Researcher: What is the target, and where does the binder sit?

Modeller: It is an alanine- and proline-rich membrane protein from Mycobacteriaceae, possibly just one domain of it. The site is mostly helical, mixing small and hydrophobic side chains with polar ones. An 86-residue minibinder meets it mainly through its second and third helices and its C-terminal tail. All structures and outcomes here are computed predictions, not experimental measurements.

Researcher: The target sequence is MWTWWQARPPRYDEATQAAAADAACAAYTQVRAGVETNTHLAPPGGDSDVTGVLAVAANARVALTGGGQYLLDILDPATPPELAAPIRQFGTKLMQFGTAATAGAPDGDPGQQALKRDLDVLDATIDRLCH

The starting binder is VDFDDDDDEEEVDALLDFAIDALADLVEDAGNNPAFVSLLSLARFAAKSPNNFVKYLTAKNVLQVVYAYYYGGGDDDVDKDYKVGF

Predicted structure:
Amino acid sequence: MWTWWQARPPRYDEATQAAAADAACAAYTQVRAGVETNTHLAPPGGDSDVTGVLAVAANARVALTGGGQYLLDILDPATPPELAAPIRQFGTKLMQFGTAATAGAPDGDPGQQALKRDLDVLDATIDRLCH
Amino acid sequence: VDFDDDDDEEEVDALLDFAIDALADLVEDAGNNPAFVSLLSLARFAAKSPNNFVKYLTAKNVLQVVYAYYYGGGDDDVDKDYKVGF
């Protein structure tokens, strides 16, 4: 009987896995750049321009949630697990951060600070895996 | 907000389309302020997402800006902690 002691073949060949890894790293790089830009905006009219402050906050929140979801959507099943896991965590935490901010969590909130630290660690991990 | 697939998807798409239209009018009225132009671009990108929750959050954030623009920014709950860096 072949079925119960047989070594399982890899689900995807190496070329398919490599292509999926390249696509995952490219998407990560794009989302990281978009989040970096949109979380460092300054209101054109300064802190007293309430509408401008809201617009800058909206840019950040939308980039975080949209960027996070994009990473989760594009993550191919063939992506090597050691790359896929931290990217999935990164995308999920981007969405958690943006969702909590939309619900009113301030930057000083302990949960938001913990998410920032976790995202920094994941960023370093993914950067190492993609280079 | 209820995220059941059928009726909620149509409602969220309509809400986001309304929000985008209102923001587009705001951009013209505000003389192409860069923060509003950038937000309009992000909202249009989010409208292509299959994720209703992302679309809803986008619409909520856009409408908050539109409301503040026309009614003088009366949202006292606005978190001034808009600087979010890694």

Each step mutates the incumbent, the best design so far, and is compared with it. Take Leu57→Ala + Val65→Ile + Ala68→Gly in the third helix. Leu57 rests on target Thr65, Thr99 and Thr102, Val65 on target Leu54 and Ala55, and Ala68's backbone hydrogen-bonds to target Thr51. What happens?

Modeller: Predicted binding is much weaker, with no reliable placement of the binder. Alanine may leave a gap, isoleucine may crowd, and glycine may loosen the helix, but their effects cannot be separated.

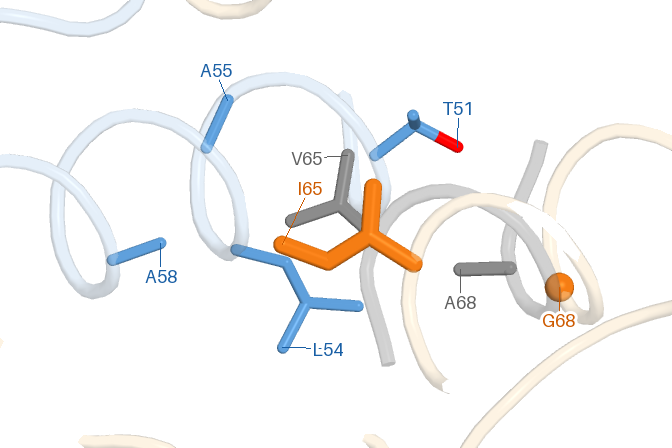
Val65→Ile and Ala68→Gly, laid onto the earlier pose near target Thr51, Leu54 and Ala55, with old side chains gray, new ones orange and target residues blue. These views use one predicted model apiece and draw its polar contacts as dashes; the discussion ignores those that don't recur across predictions.

Researcher: What about Lys83→Phe in the tail, where the lysine only grazes target Asp107 and Lys116?

Modeller: That is expected to hurt. The pose becomes uncertain, and such faint original contacts do little to explain why.

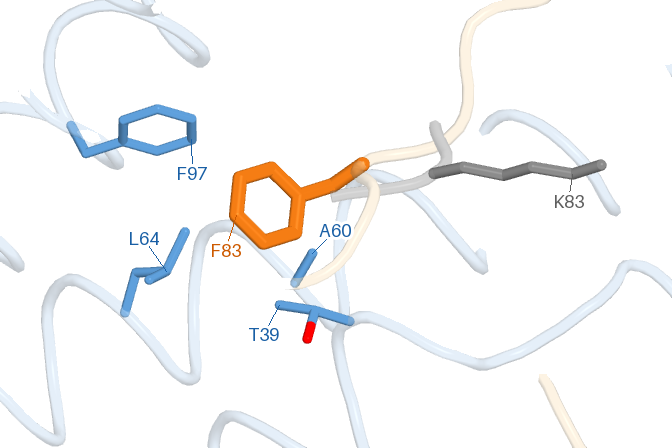
Lys83→Phe with target Thr39, Ala60, Leu64 and Phe97.

Researcher: Lys60, in the third helix, leans on target Thr102. How does Lys60→Pro fare?

Modeller: Predicted binding is weaker, without a dependable pose. Proline lacks a backbone amide hydrogen and probably disrupts a helix that supplies much of the interface.

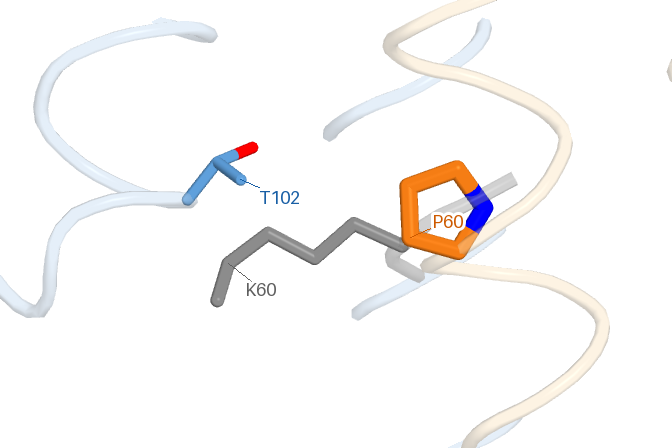
Lys60→Pro beside target Thr102.

Researcher: And Gly85→Asn? This tail glycine just brushes target Thr39, His40 and Lys116.

Modeller: It is expected to enhance affinity greatly, and the variant becomes the incumbent. Asn85 hydrogen-bonds to target His40. That bond, with a backbone less flexible than glycine's, may help settle the tail.

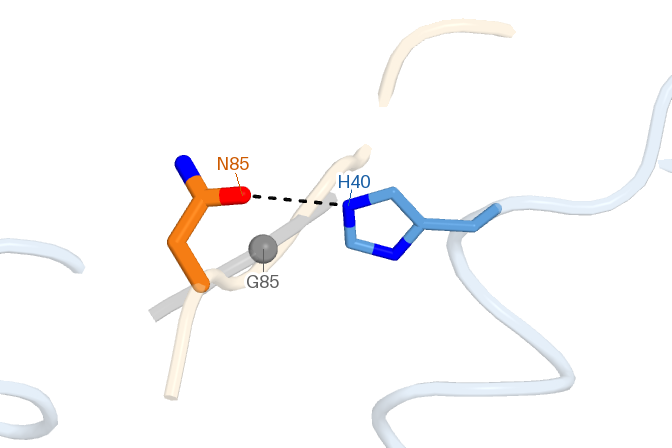
Gly85→Asn near target His40, with the old binder laid onto the new pose.

Researcher: Next is Ala35→Gly + Gln64→Asn + Ala68→Tyr. Ala35, in the second helix, makes a backbone hydrogen bond to target Asn59. Gln64 touches target Leu54, while Ala68 both packs against and hydrogen-bonds to target Thr51.

Modeller: The combination is expected to hurt badly, and no trustworthy complex emerges. A more flexible helix, a shorter reach at 64 or a bulky ring at 68 could each contribute.

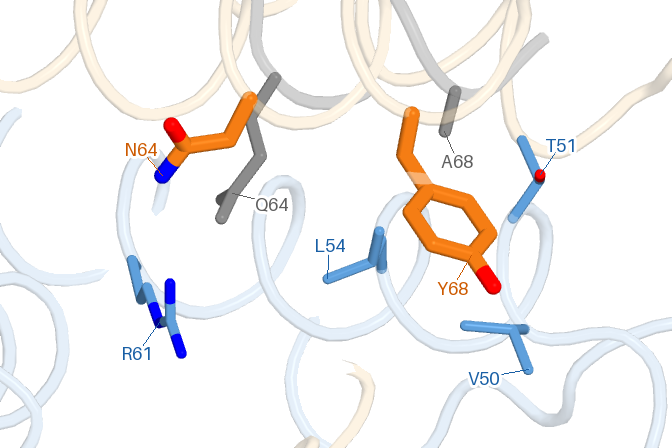
Ala68→Tyr and Gln64→Asn with target Val50, Thr51, Leu54 and Arg61.

Researcher: Consider Val54→Ala + Asp81→Ser + Lys83→Phe. Binder Val54 sits against target Gln69, and Asp81 skims target Asp107 and Lys116. Lys83 now lies on target His40, with a backbone hydrogen bond to target Lys116.

Modeller: Predicted binding is far weaker, and the placement is unresolved. Phe83 is unfavorable alone in the starting design, so it is a suspect, but lost helix packing or the lost aspartate could also matter.

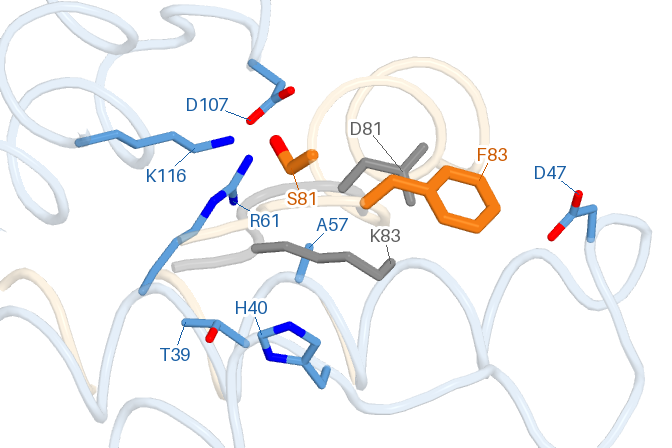
Lys83→Phe and Asp81→Ser, laid onto the earlier pose near target His40, Asp107 and Lys116.

Researcher: Pro50, in the loop before the third helix, scarcely reaches target Asp73. What does Pro50→Ser do?

Modeller: It is expected to help, and the incumbent now carries Ser50 alongside Asn85. Serine hydrogen-bonds to target Asp73. The likely advantage is that it can donate a hydrogen bond to a carboxylate, which proline cannot.

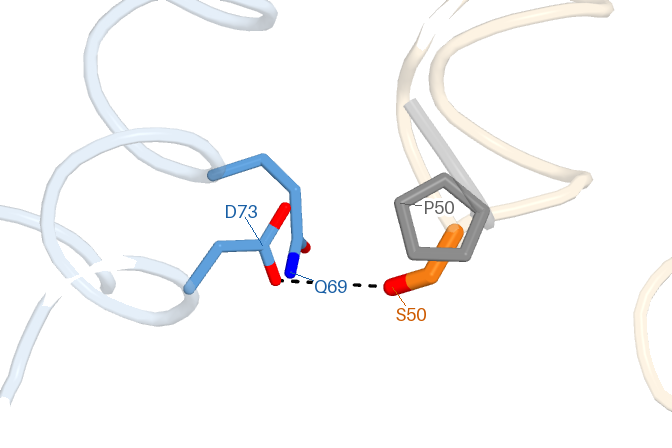
Pro50→Ser with target Gln69 and Asp73.

Researcher: In this incumbent Lys83 has no lasting contact with the target. What of Lys83→Arg?

Modeller: Predicted binding is essentially unchanged, so lysine stays. Arginine finds no regular partner either, and one long, positive side chain seems to serve as well as the other.

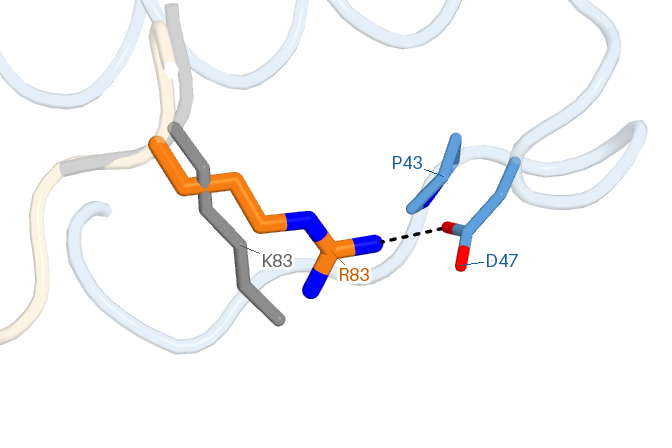
Lys83→Arg with target Pro43 and Asp47.

Researcher: How about Leu39→Phe + Phe53→Ser + Val84→Phe? Leu39, in the second helix, packs against target Ala58 and Asn59, with a backbone hydrogen bond to the latter. Phe53, in the third, covers target Thr99, and tail residue Val84 meets target Ala60 and Phe97.

Modeller: Together they are expected to reduce affinity sharply. Phe39 keeps the packing and adds target Val62, while Ser53 loses contact. Phe84 spreads across target Val35, Thr39, Leu64, Phe97 and Lys116, and its backbone hydrogen-bonds to target His40. Binder Ala35 gains target Pro44, but the hydrogen bonds from binder residues 35, 38 and 39 to target Asn59 vanish, as does Ser38's to target Asn38. Losing that network may outweigh the added packing, though no single mutation can be blamed.

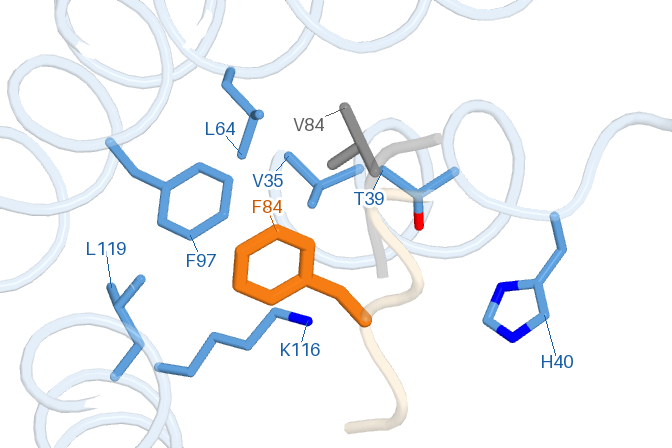
Val84→Phe among target Val35, Thr39, His40, Leu64 and Phe97, with the old binder laid onto the new pose.

Researcher: And Val65→Ala alone, where the valine nestles against target Leu54 and Ala55?

Modeller: Predicted binding is much weaker, with no convincing pose. Alanine favors helices, so the likelier cause is too little side chain to fill this hydrophobic contact.

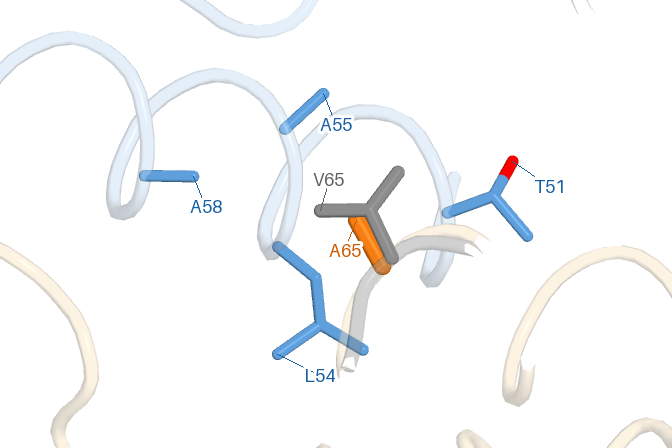
Val65→Ala with target Thr51, Leu54, Ala55 and Ala58.

Researcher: Phe45, in the second helix, lies against target Tyr70. What follows from Phe45→Ser?

Modeller: Expected affinity stays about level, and the mutation is not kept. Serine gives up the contact, suggesting that this aromatic pairing contributes little.

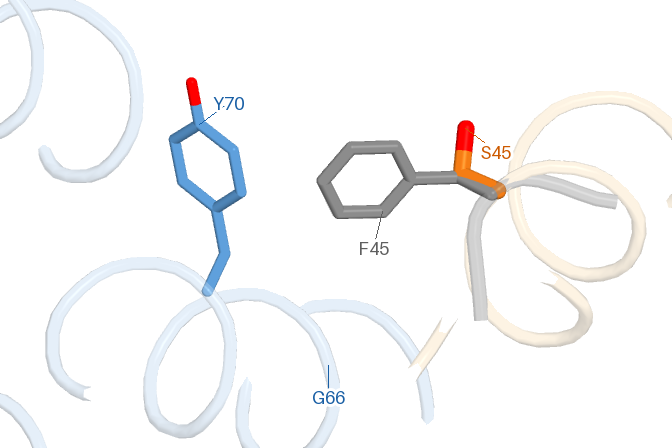
Phe45→Ser with target Gly66 and Tyr70.

Researcher: What about Tyr82→Lys in the tail, where the ring currently rests on target Leu54?

Modeller: It is expected to reduce affinity. Lysine holds no contact, the pose shifts, and binder Phe86 loses target Val35. The ring may help position the rest of the tail.

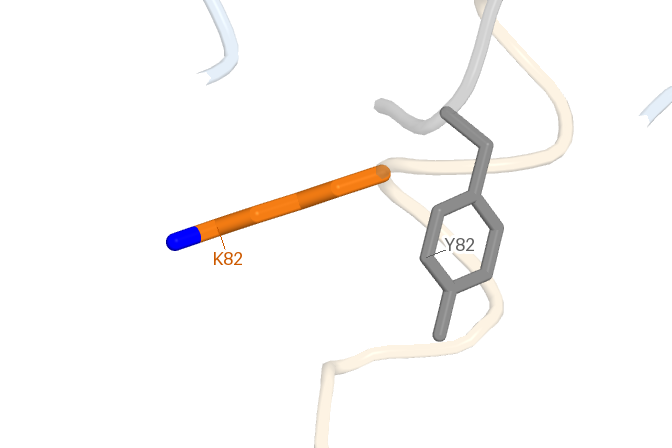
Tyr82→Lys, with the old binder laid onto the new pose.

Researcher: Asn61, in the third helix, packs against target Ala58 and Arg61 and hydrogen-bonds to target Arg61 and Thr102. How does Asn61→Asp compare?

Modeller: Predicted binding hardly changes, so asparagine remains. Aspartate keeps target Ala58 and forms a salt bridge with target Arg61, but drops the bond to Thr102. Binder Ser50 gains a backbone hydrogen bond to target Asp73 and Asn85 a hydrogen bond to target Asp107, while Leu57 leaves target Thr99. Gains and losses seem to cancel.

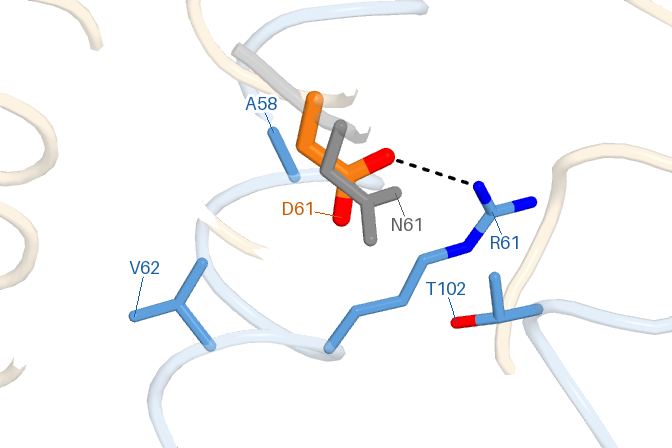
Asn61→Asp with target Ala58, Arg61, Val62 and Thr102.

Researcher: Ser38, in the second helix, hydrogen-bonds to target Asn38 and Asn59. What happens with Ser38→Met?

Modeller: The swap is expected to hurt. Methionine touches target Leu41 instead, which apparently does not repay the loss of a small hydroxyl suited to those amides.

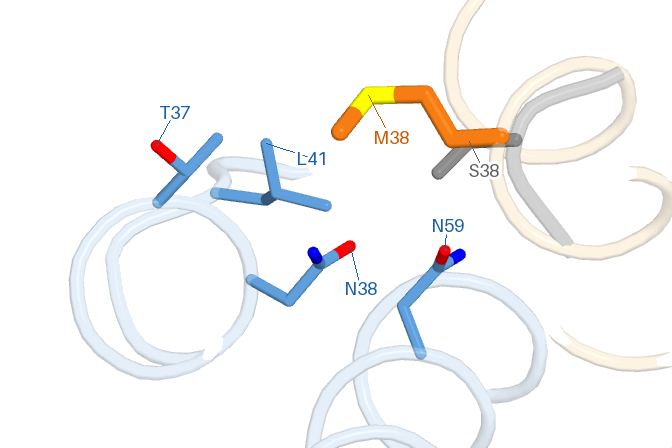
Ser38→Met with target Asn38, Leu41 and Asn59.

Researcher: The binder's C-terminal Phe86 sits among target Val35, Thr39, Leu64, Leu94, Phe97 and Leu119. What does Phe86→Asp give?

Modeller: Far weaker predicted binding. Aspartate leaves that pocket and only grazes target His40. Burying a charge among hydrophobic side chains is costly, so the tail probably loses its anchor.

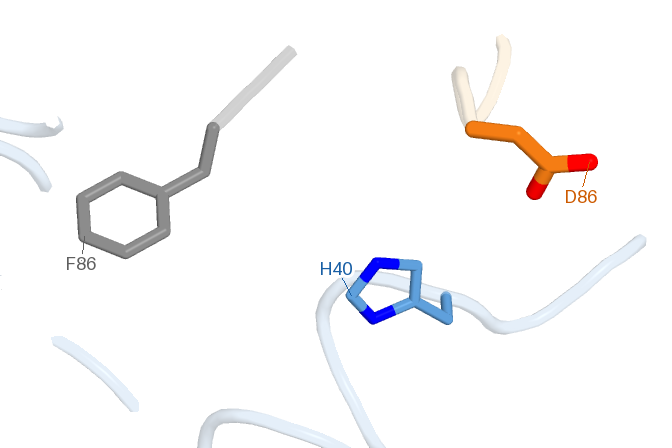
Phe86→Asp near target His40, with the old binder laid onto the new pose.

Researcher: Leu42, in the second helix, fits against target Asn59 and Ala63. What about Leu42→Tyr?

Modeller: Affinity is expected to fall steeply, and the binder has no well-defined position. The longer, rigid ring may not fit where leucine does.

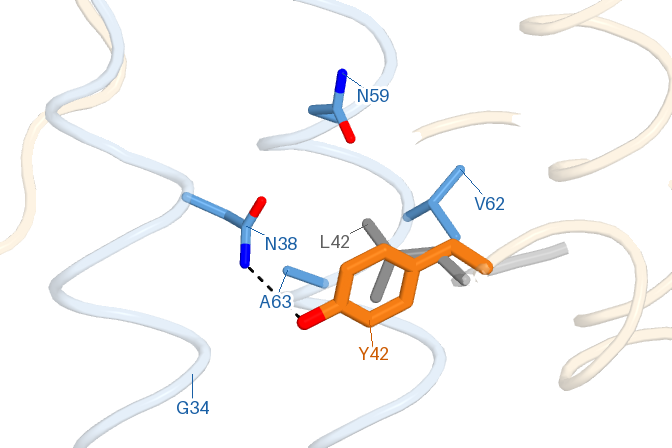
Leu42→Tyr with target Asn38, Asn59, Val62 and Ala63.

Researcher: Its neighbor Ser41 makes no consistent target contact. And Ser41→Arg?

Modeller: Predicted binding is weaker. Arginine makes none either, so the contacts leave this result unexplained.

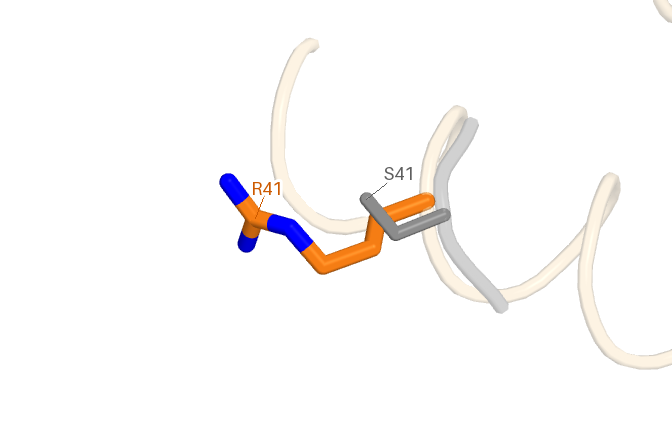
Ser41→Arg on the binder.

Researcher: What if Leu42→Ala replaces the leucine that meets target Asn59 and Ala63?

Modeller: That is expected to hurt greatly. Alanine barely reaches target Asn59 and Val62, although binder Ala35 picks up target Pro44. With tyrosine also disfavored, the spot seems to need a hydrophobic side chain of roughly leucine's size.

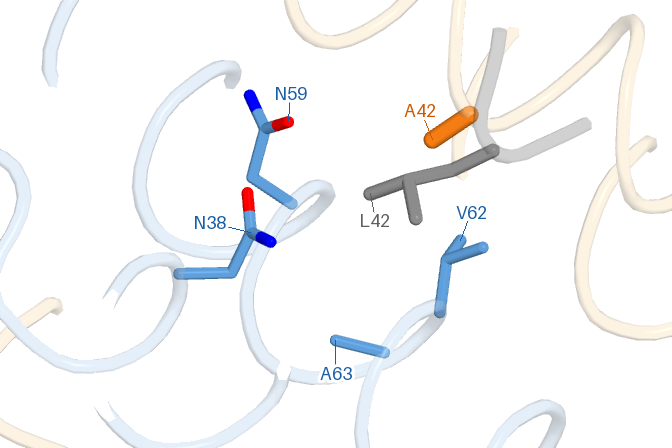
Leu42→Ala with target Asn38, Asn59, Val62 and Ala63.

Researcher: Take Ala35→Ile + Lys80→Glu + Lys83→Arg. Ala35 has its backbone hydrogen bond to target Asn59, and neither tail lysine holds a contact.

Modeller: Predicted binding is stronger, and this becomes the incumbent. Ile35 keeps the hydrogen bond and packs against target Pro44, Ala55 and Val56, while binder Ala68 regains packing on target Thr51. Glu80 and Arg83 have no steady partners. Filling that hydrophobic patch is a plausible reason, and Arg83 alone is neutral, but nothing separates Ile35 from the charge reversal at 80.

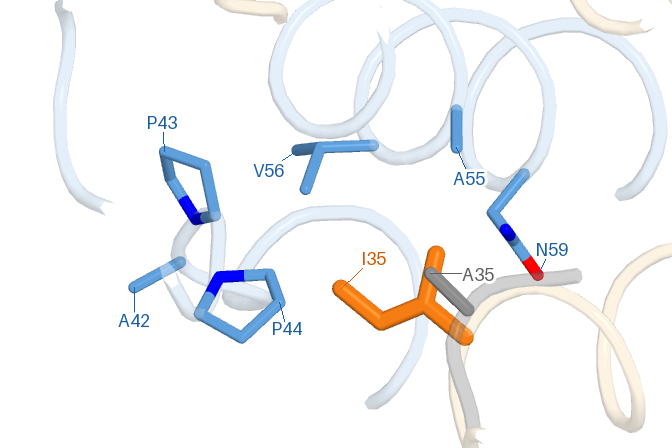
Ala35→Ile with target Pro44, Ala55, Val56 and Asn59.

Researcher: Which design is best overall?

Modeller: That one, carrying Ala35→Ile + Pro50→Ser + Lys80→Glu + Lys83→Arg + Gly85→Asn. Its predicted binding is much stronger than the starting design's, and its interface is modelled with confidence. Here Asn85 rests against target Asp107, so its bond to His40 is not a fixed feature.

Its sequence is VDFDDDDDEEEVDALLDFAIDALADLVEDAGNNPIFVSLLSLARFAAKSSNNFVKYLTAKNVLQVVYAYYYGGGDDDVDEDYRVNF

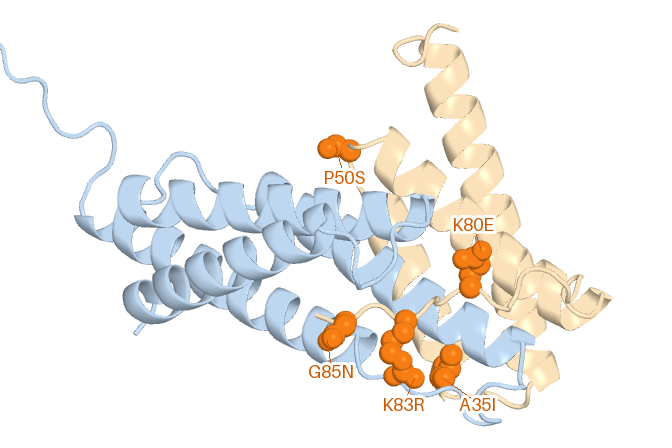
The final complex, with the target pale blue, the binder pale orange and side chains that differ from the start as orange spheres.

Researcher: So what does this target want from a binder?

Modeller: The predictions favor well-fitted hydrophobic side chains on both helices and the tail: leucine at binder position 42 against target Asn59 and Ala63, valine at 65 against target Leu54 and Ala55, and phenylalanine at 86 in the pocket lined by target Val35, Leu64, Leu94 and Leu119. Tyrosine at 82 appears to support the tail. Isoleucine at 35 looks useful, though that evidence comes from a combination.

Around these, they favor small polar binder residues: serine at 38 for target Asn38 and Asn59, serine at 50 for target Asp73, and asparagine at 85 near target His40 and Asp107. Binder position 61 accepts asparagine or aspartate opposite target Arg61, 45 tolerates serine, and 83 takes lysine or arginine.

The predictions argue against shrinking binder positions 42 or 65, or introducing tyrosine at 42, charge at 86, lysine at 82, methionine at 38, proline at 60, arginine at 41 or phenylalanine at 83. They also caution against adding bulk at the expense of the hydrogen bonds around target Asn59.